Client: The target is a type II toxin-antitoxin system VapC family toxin from Candidatus Planktophila dulcis, possibly just one domain, and the binder is a nanobody.

Target sequence: MATIVLDTSVLIALLKSGDTHHQSAVKATSVRNEYLISAVTLGEALISAFRINEQSGRRRHQLIAKVVSQIVPIDEEIAIHAAQIRAEKNLSLADALISATSYKKKAQLWSCDRDLVKSHRSAVLI

Starting nanobody: QVQLQESGGGLVQAGGSLRLSCAASGNIDNIDRMGWYRQAPGKEREFVAAILWDGSTAYADSVKGRFTISRDNAKNTVYLQMNSLKPEDTAVYYCASDWHRYWGQGTQVTVSS

Predicted starting complex, target first:
Amino acid sequence: MATIVLDTSVLIALLKSGDTHHQSAVKATSVRNEYLISAVTLGEALISAFRINEQSGRRRHQLIAKVVSQIVPIDEEIAIHAAQIRAEKNLSLADALISATSYKKKAQLWSCDRDLVKSHRSAVLI
Amino acid sequence: QVQLQESGGGLVQAGGSLRLSCAASGNIDNIDRMGWYRQAPGKEREFVAAILWDGSTAYADSVKGRFTISRDNAKNTVYLQMNSLKPEDTAVYYCASDWHRYWGQGTQVTVSS
């Protein structure tokens, strides 16, 4: 059993059956591991659901809570590390925060984004 | 709380078929995923198949094309139809709900050569 941080792309792929990576995300997350996300991933994943209505946002949050064991807050350590990562690499702040969260948790990072996988030391392309 | 009960296991010859059932009870209105896992002696529990709330399915490569997961919402039961069984399919089969939150006690499947 490993500790895994899911980036936003994998989480969205899992939750949207029409996503190109849906089958891969369902199969990958069916392996028995400890799954975590950054709080930034939670926010990103909920935007489109809340745009529909409040109930859709709450439903997606409930689904996410069933998939992951912890939503990791962005603390000072993570924020500083994300700034260092973004200063050295061409990543968005959100991706840098997710990458820093993965390092803090000593977790493998899973992503559908080839650029993030290339930029992160212990990452797997889904 | 969700309780899961597997049934339908048994002894079958290679090439044969079995249908496993997993009946769910308790707070079942909120179940979003049902899955089948299996564990052979001395091996780790491995994923077999899953069905999600929207009816989409996923399978382990080793069983794809031979096994079919389906759901009867009226009976709150998930099925695993296992065809073209091989000795390598011998294991205890477990039902799980909402990814890995709730587990059944398992049902033995033995495939003889």

How does it sit?

Consultant: All structures and outcomes here are computed, with a model's assessment of the interface standing in for measurement. Numbering is sequential along each chain. The nanobody's CDR1 meets the target's helical Arg59, Leu63 and Lys66, while CDR2 lies against Leu15, His22 and Val26. CDR3 reaches from the target's Lys66 to its loop residue Arg32, and the framework adds contacts at Lys27, Ser30 and Arg32.

Client: The first trial is R101Y, in CDR3. What happens?

Consultant: Arg101 rests against the target's Lys66. Tyrosine comes out far behind in the prediction, with no reliable placement of the binder. That one contact hardly explains so large an effect.

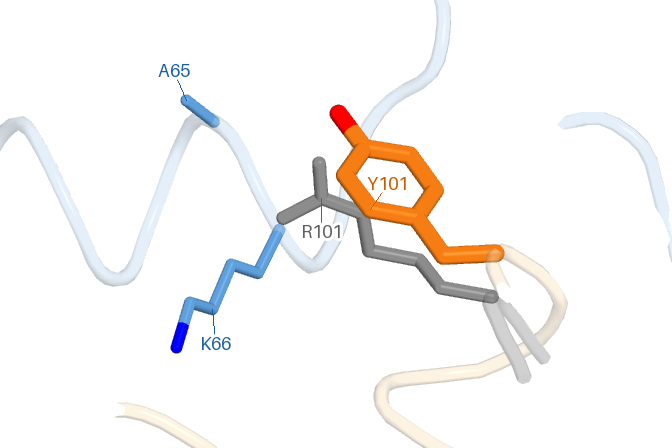
R101Y near target Ala65 and Lys66, with the old side chain gray, the new one orange and target residues blue. Dashes in these pictures mark polar contacts in a single prediction; the discussion ignores those that don't recur across predictions.

Client: And D54S+S56T, in CDR2?

Consultant: Asp54 hydrogen-bonds to the target's Ser17, and Ser56 to its His22. The calculation disfavors the pair. The docking becomes uncertain, and the two mutations' effects cannot be separated.

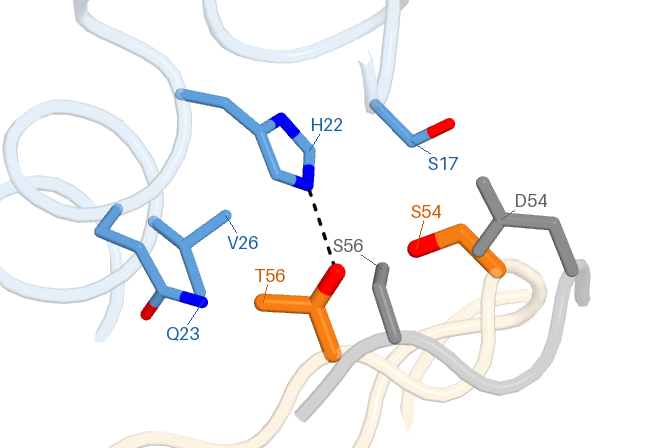
D54S+S56T near target Ser17, His22, Gln23 and Val26.

Client: What about R33W, in CDR1?

Consultant: Arg33 hydrogen-bonds to the target's Ser30. Tryptophan comes out ahead in the prediction and becomes the current lead. Its ring lies against Ser30, and binder Ala58 gains contact with target Lys27. Binder Tyr37 and His100 stop packing on Ser30, and Asp54 loses its bond to target Ser17. A flat ring may cover this spot better than a flexible, charged chain.

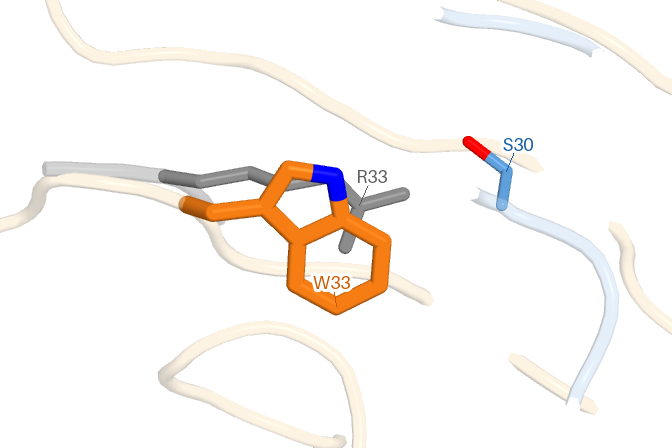
R33W beside target Ser30.

Client: With Trp33 in place, how does H100F fare?

Consultant: His100, in CDR3, hydrogen-bonds to the backbone of target Ser30 and leans on target Arg32. The calculation strongly disfavors the swap and yields no trustworthy pose. Phenylalanine cannot make that bond, though this alone need not explain the result.

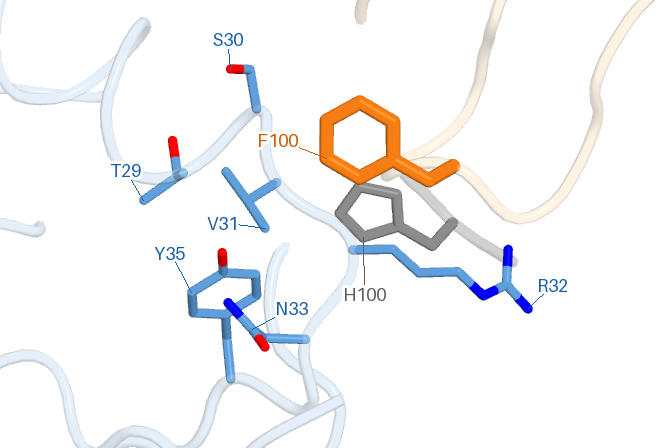
H100F near target Ser30, Val31, Arg32 and Tyr35.

Client: And D54N+H100F?

Consultant: His100 has those same contacts, while Asp54 only grazes the target's Ser17 and His22. This pair is favored by the calculation and becomes the current lead. Phe100 nestles against target Ser30, Val31, Arg32 and Tyr35, and binder Ser56 adds packing on His22. Asn54 still only grazes the target, so the contacts don't explain why Phe100 fares so differently with it. Removing the negative charge may help, but the gain belongs to the combination.

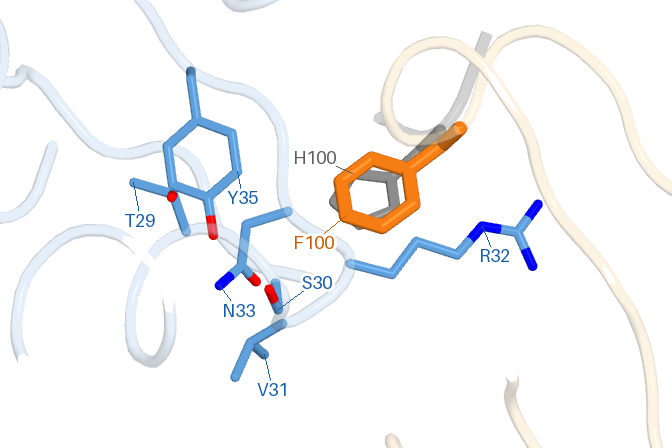
H100F, from D54N+H100F, near target Ser30, Val31, Arg32 and Tyr35.

Client: What does L52F+F100Y do?

Consultant: Leu52, in CDR2, sits on the target's Val26, and Phe100 covers the patch just described. Together the mutations fall far behind in the prediction. Phe52 touches target His22 as well as Val26, while binder Ser56 loses its hold on His22. Tyr100 hydrogen-bonds to the target backbone at Thr29 and Val31 but packs only on Arg32. Crowding at 52 or poorer coverage at 100 could be responsible.

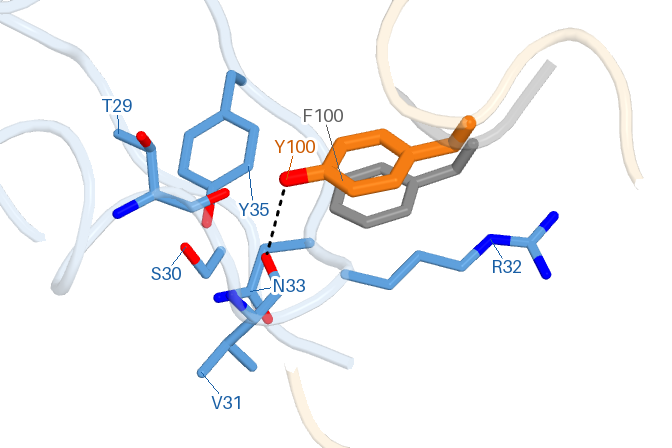
F100Y, from L52F+F100Y, near target Thr29, Val31, Arg32 and Tyr35.

Client: How about F100L?

Consultant: Phe100 spans target Ser30, Val31, Arg32 and Tyr35. Leucine is heavily disfavored by the calculation. It reaches only Val31 and Arg32, and binder Asp98 stops packing on target Lys66. Hydrophobicity alone seems insufficient without the ring's breadth.

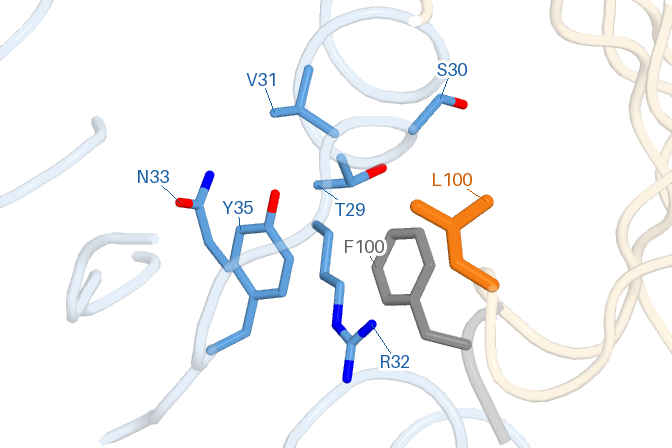
F100L near target Ser30, Val31, Arg32 and Tyr35.

Client: And N30Y+N54G?

Consultant: The backbone of Asn30, in CDR1, hydrogen-bonds to target Lys66, and Asn54 brushes target Ser17 and His22. The variant lands well behind the current lead in the prediction. Tyr30 scarcely reaches Lys66, Gly54 makes no lasting contact, and binder Asp98 loses its packing and salt bridge with Lys66. A looser grip on that lysine is a plausible cause, attributable to neither mutation individually.

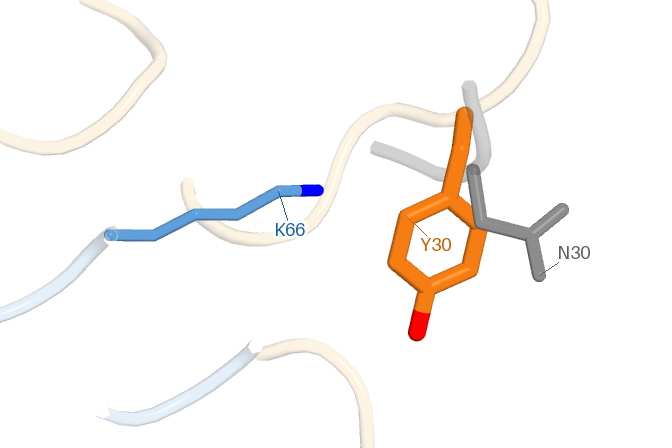
N30Y, from N30Y+N54G, beside target Lys66.

Client: What about Y59W, in CDR2?

Consultant: Tyr59 just skims the target's Lys27. The prediction comes out about level, so tyrosine stays. Tryptophan only skims target Gln23 and Lys27, suggesting that this position is too peripheral for a larger ring to matter.

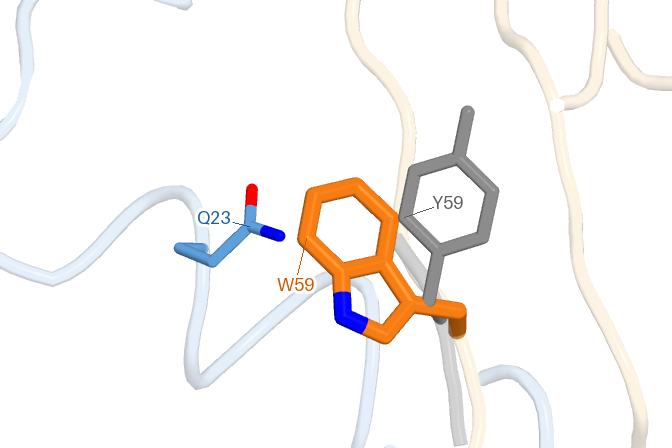
Y59W beside target Gln23.

Client: And L52I?

Consultant: Leu52 rests on target Val26. Isoleucine comes out ahead in the prediction and joins the current lead. It keeps that contact, while binder Trp33 gains a hydrogen bond to target Ser30 and Trp99 loses touch with target Leu14. Branching nearer the backbone may seat the loop a little differently.

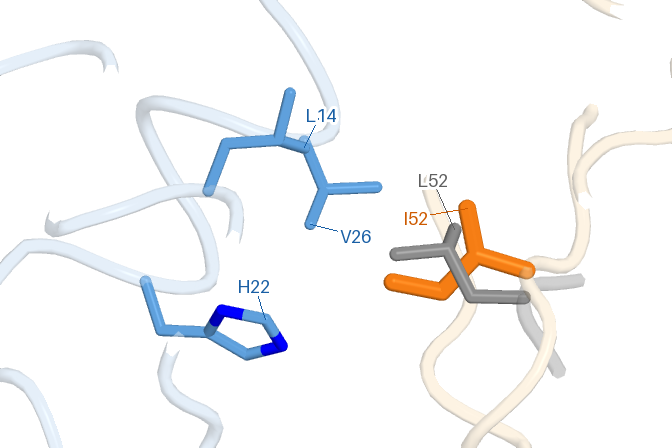
L52I near target Leu14, His22 and Val26.

Client: How does its neighbor respond to W53G?

Consultant: Trp53 lies across target Leu15 and Leu63. The calculation disfavors glycine by a wide margin. It makes no steady contact, and at target Lys66, binder Asp32 loses its packing and Asp98 both packing and salt bridge. New contacts from binder Tyr37, Trp99 and Arg101 don't compensate. The big ring probably anchors CDR2 on this hydrophobic patch.

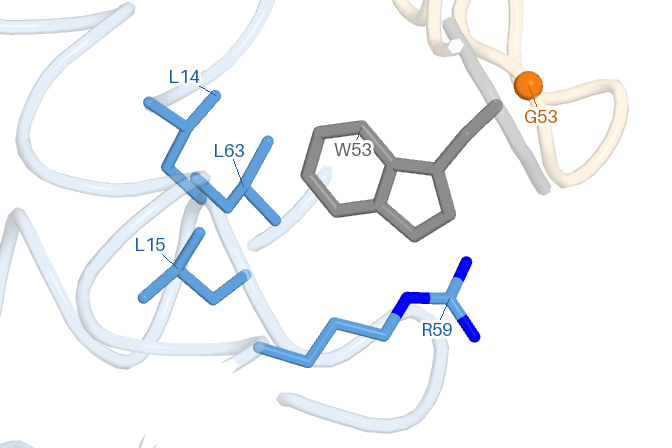
W53G near target Leu14, Leu15, Arg59 and Leu63.

Client: What happens with D32L, in CDR1?

Consultant: Asp32 forms salt bridges with target Arg59 and Lys66 and packs against Leu63 and Lys66. Leucine ends up far behind in the prediction, without a dependable pose. It likely leaves two positive side chains short of a negative partner.

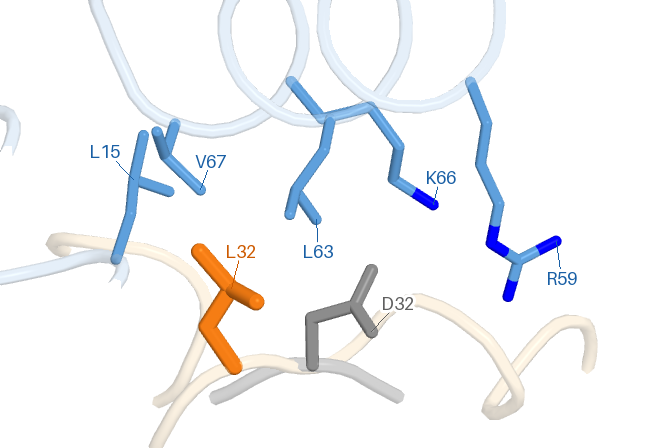
D32L near target Arg59, Leu63 and Lys66.

Client: And D32N+A58H?

Consultant: Asp32 makes those bridges, and Ala58, in CDR2, sits against target Val26 and Lys27. The pair is sharply disfavored by the calculation, and the binder's placement is uncertain. Asparagine keeps aspartate's shape without its charge, and histidine adds bulk, so either could be the cause.

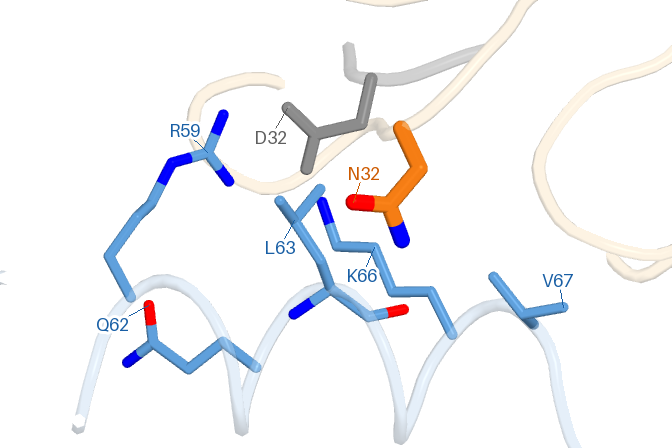
D32N, from D32N+A58H, laid onto the earlier design's pose near target Arg59, Leu63 and Lys66.

Client: What about A50N, in CDR2?

Consultant: Ala50 has only glancing contact with target Ser30. Asparagine trails far behind in the prediction, giving no convincing pose. So light a contact doesn't explain this, though there may be little room for a larger polar group.

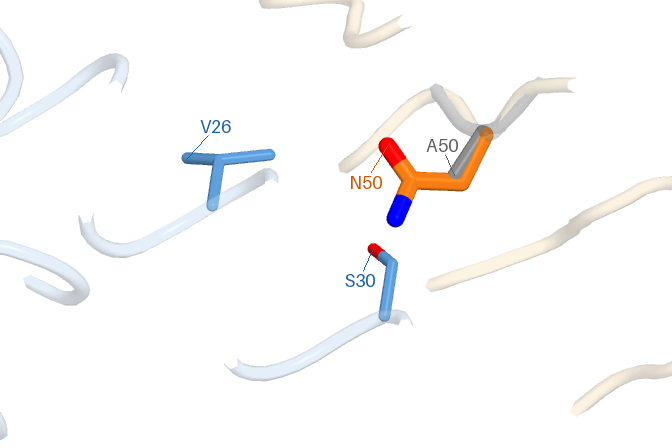
A50N laid onto the earlier design's pose near target Val26 and Ser30.

Client: And W33Y?

Consultant: Trp33 both packs against and hydrogen-bonds to target Ser30. The calculation favors tyrosine, which enters the current lead. It makes the same two interactions, so the contacts don't account for the gain. Perhaps the smaller ring fits more comfortably.

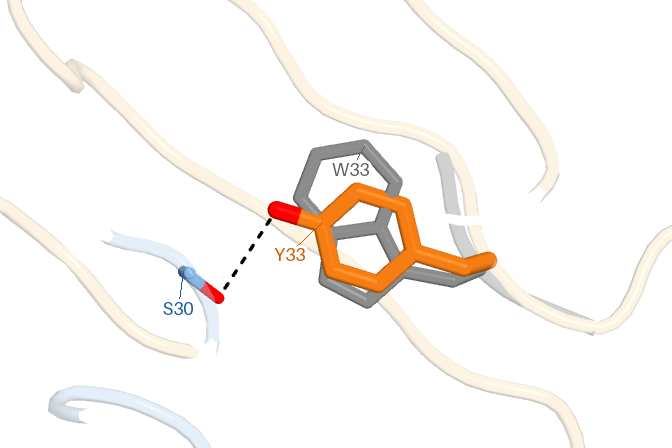
W33Y beside target Ser30.

Client: How does W53G fare alongside Tyr33?

Consultant: Trp53 still covers target Leu15 and Leu63. Glycine comes out behind in the prediction, though less severely than before. It has no lasting contact, and binder Asn54 loses the hydrogen bond it now makes to target His22, while Asn30 picks up target Arg59. Both backgrounds suggest that the hydrophobic patch needs covering.

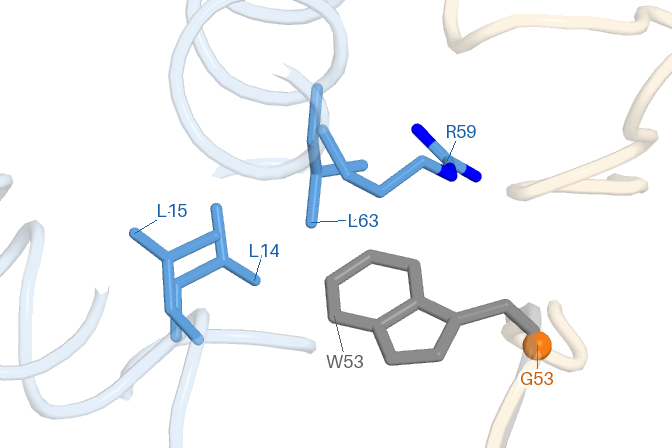
W53G near target Leu14, Leu15, Arg59 and Leu63.

Client: And A58W?

Consultant: Ala58 tucks against target Val26 and Lys27. Tryptophan is strongly disfavored by the calculation, and no reliable pose emerges. The helix probably lies too close for a ring, which would also fit the histidine variant.

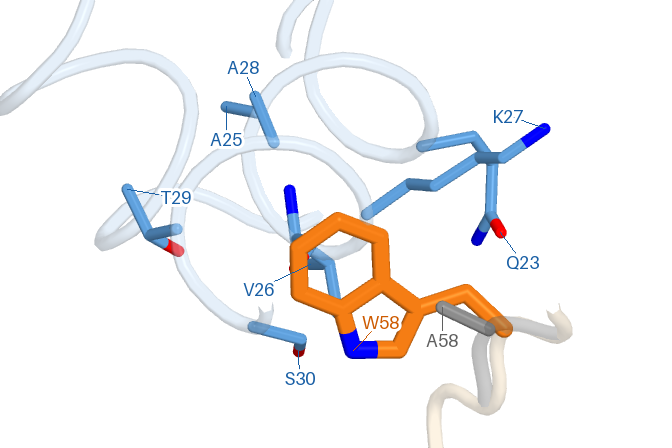
A58W laid onto the earlier design's pose near target Gln23, Val26, Lys27 and Ser30.

Client: What does W99Y+R101D do in CDR3?

Consultant: Trp99 packs against target Lys66 and Val67, and Arg101 now hydrogen-bonds to the backbone of target Ala65. The pair comes out far behind in the prediction. The binder shifts, with Tyr99 on target Leu63 and Asp101 making no steady contact. Binder Tyr33 and Asn54 lose their hydrogen bonds, and Phe100 leaves target Tyr35. The original residues may hold the loop in register, but their roles aren't separated here.

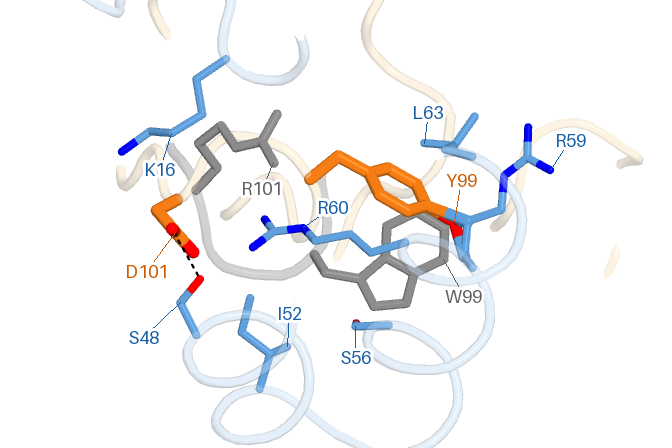
W99Y+R101D, with the old binder laid onto the new pose, near target Arg59, Arg60 and Leu63.

Client: Which design is best overall?

Consultant: The one carrying R33Y+L52I+D54N+H100F. It comes out far ahead of the start in the prediction, with a confidently modelled interface.

Final nanobody: QVQLQESGGGLVQAGGSLRLSCAASGNIDNIDYMGWYRQAPGKEREFVAAIIWNGSTAYADSVKGRFTISRDNAKNTVYLQMNSLKPEDTAVYYCASDWFRYWGQGTQVTVSS

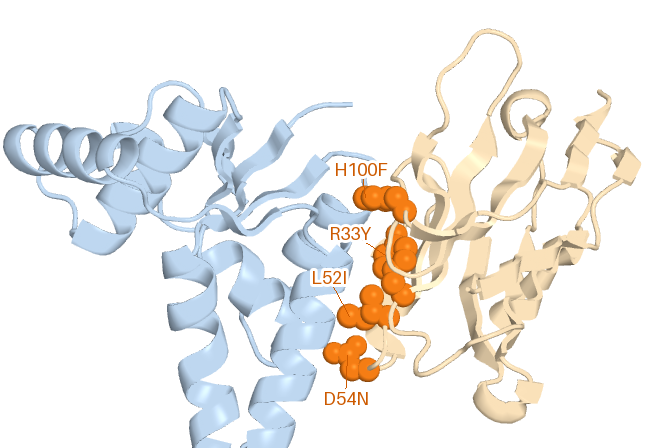
The whole final complex, with the target pale blue, the binder pale orange and side chains that differ from the start as orange spheres.

Client: So what does this target want from a binder?

Consultant: The predictions favor negative charge facing its Arg59 and Lys66, supplied by binder Asp32, with Asp98 also bridging to Lys66. They favor a large hydrophobic ring, Trp53, over its Leu15 and Leu63. At its Ser30 they prefer a ring that can hydrogen-bond, with Tyr33 best of those tried, and at its Val26 the branched aliphatic Ile52. Phe100 suits the target's patch from Ser30 to Tyr35, but was favored only with the neutral, polar Asn54, which ends up bonding to target His22 alongside Ser56. Binder Trp99 and Arg101 are best kept against target residues 65 to 67, although Trp99 was never changed alone.

The calculations argue against enlarging binder Ala50 or Ala58, removing the charge at 32, stripping the ring from 53 or 100, and replacing Arg101 with tyrosine. Extra bulk at binder position 59 brings no predicted benefit.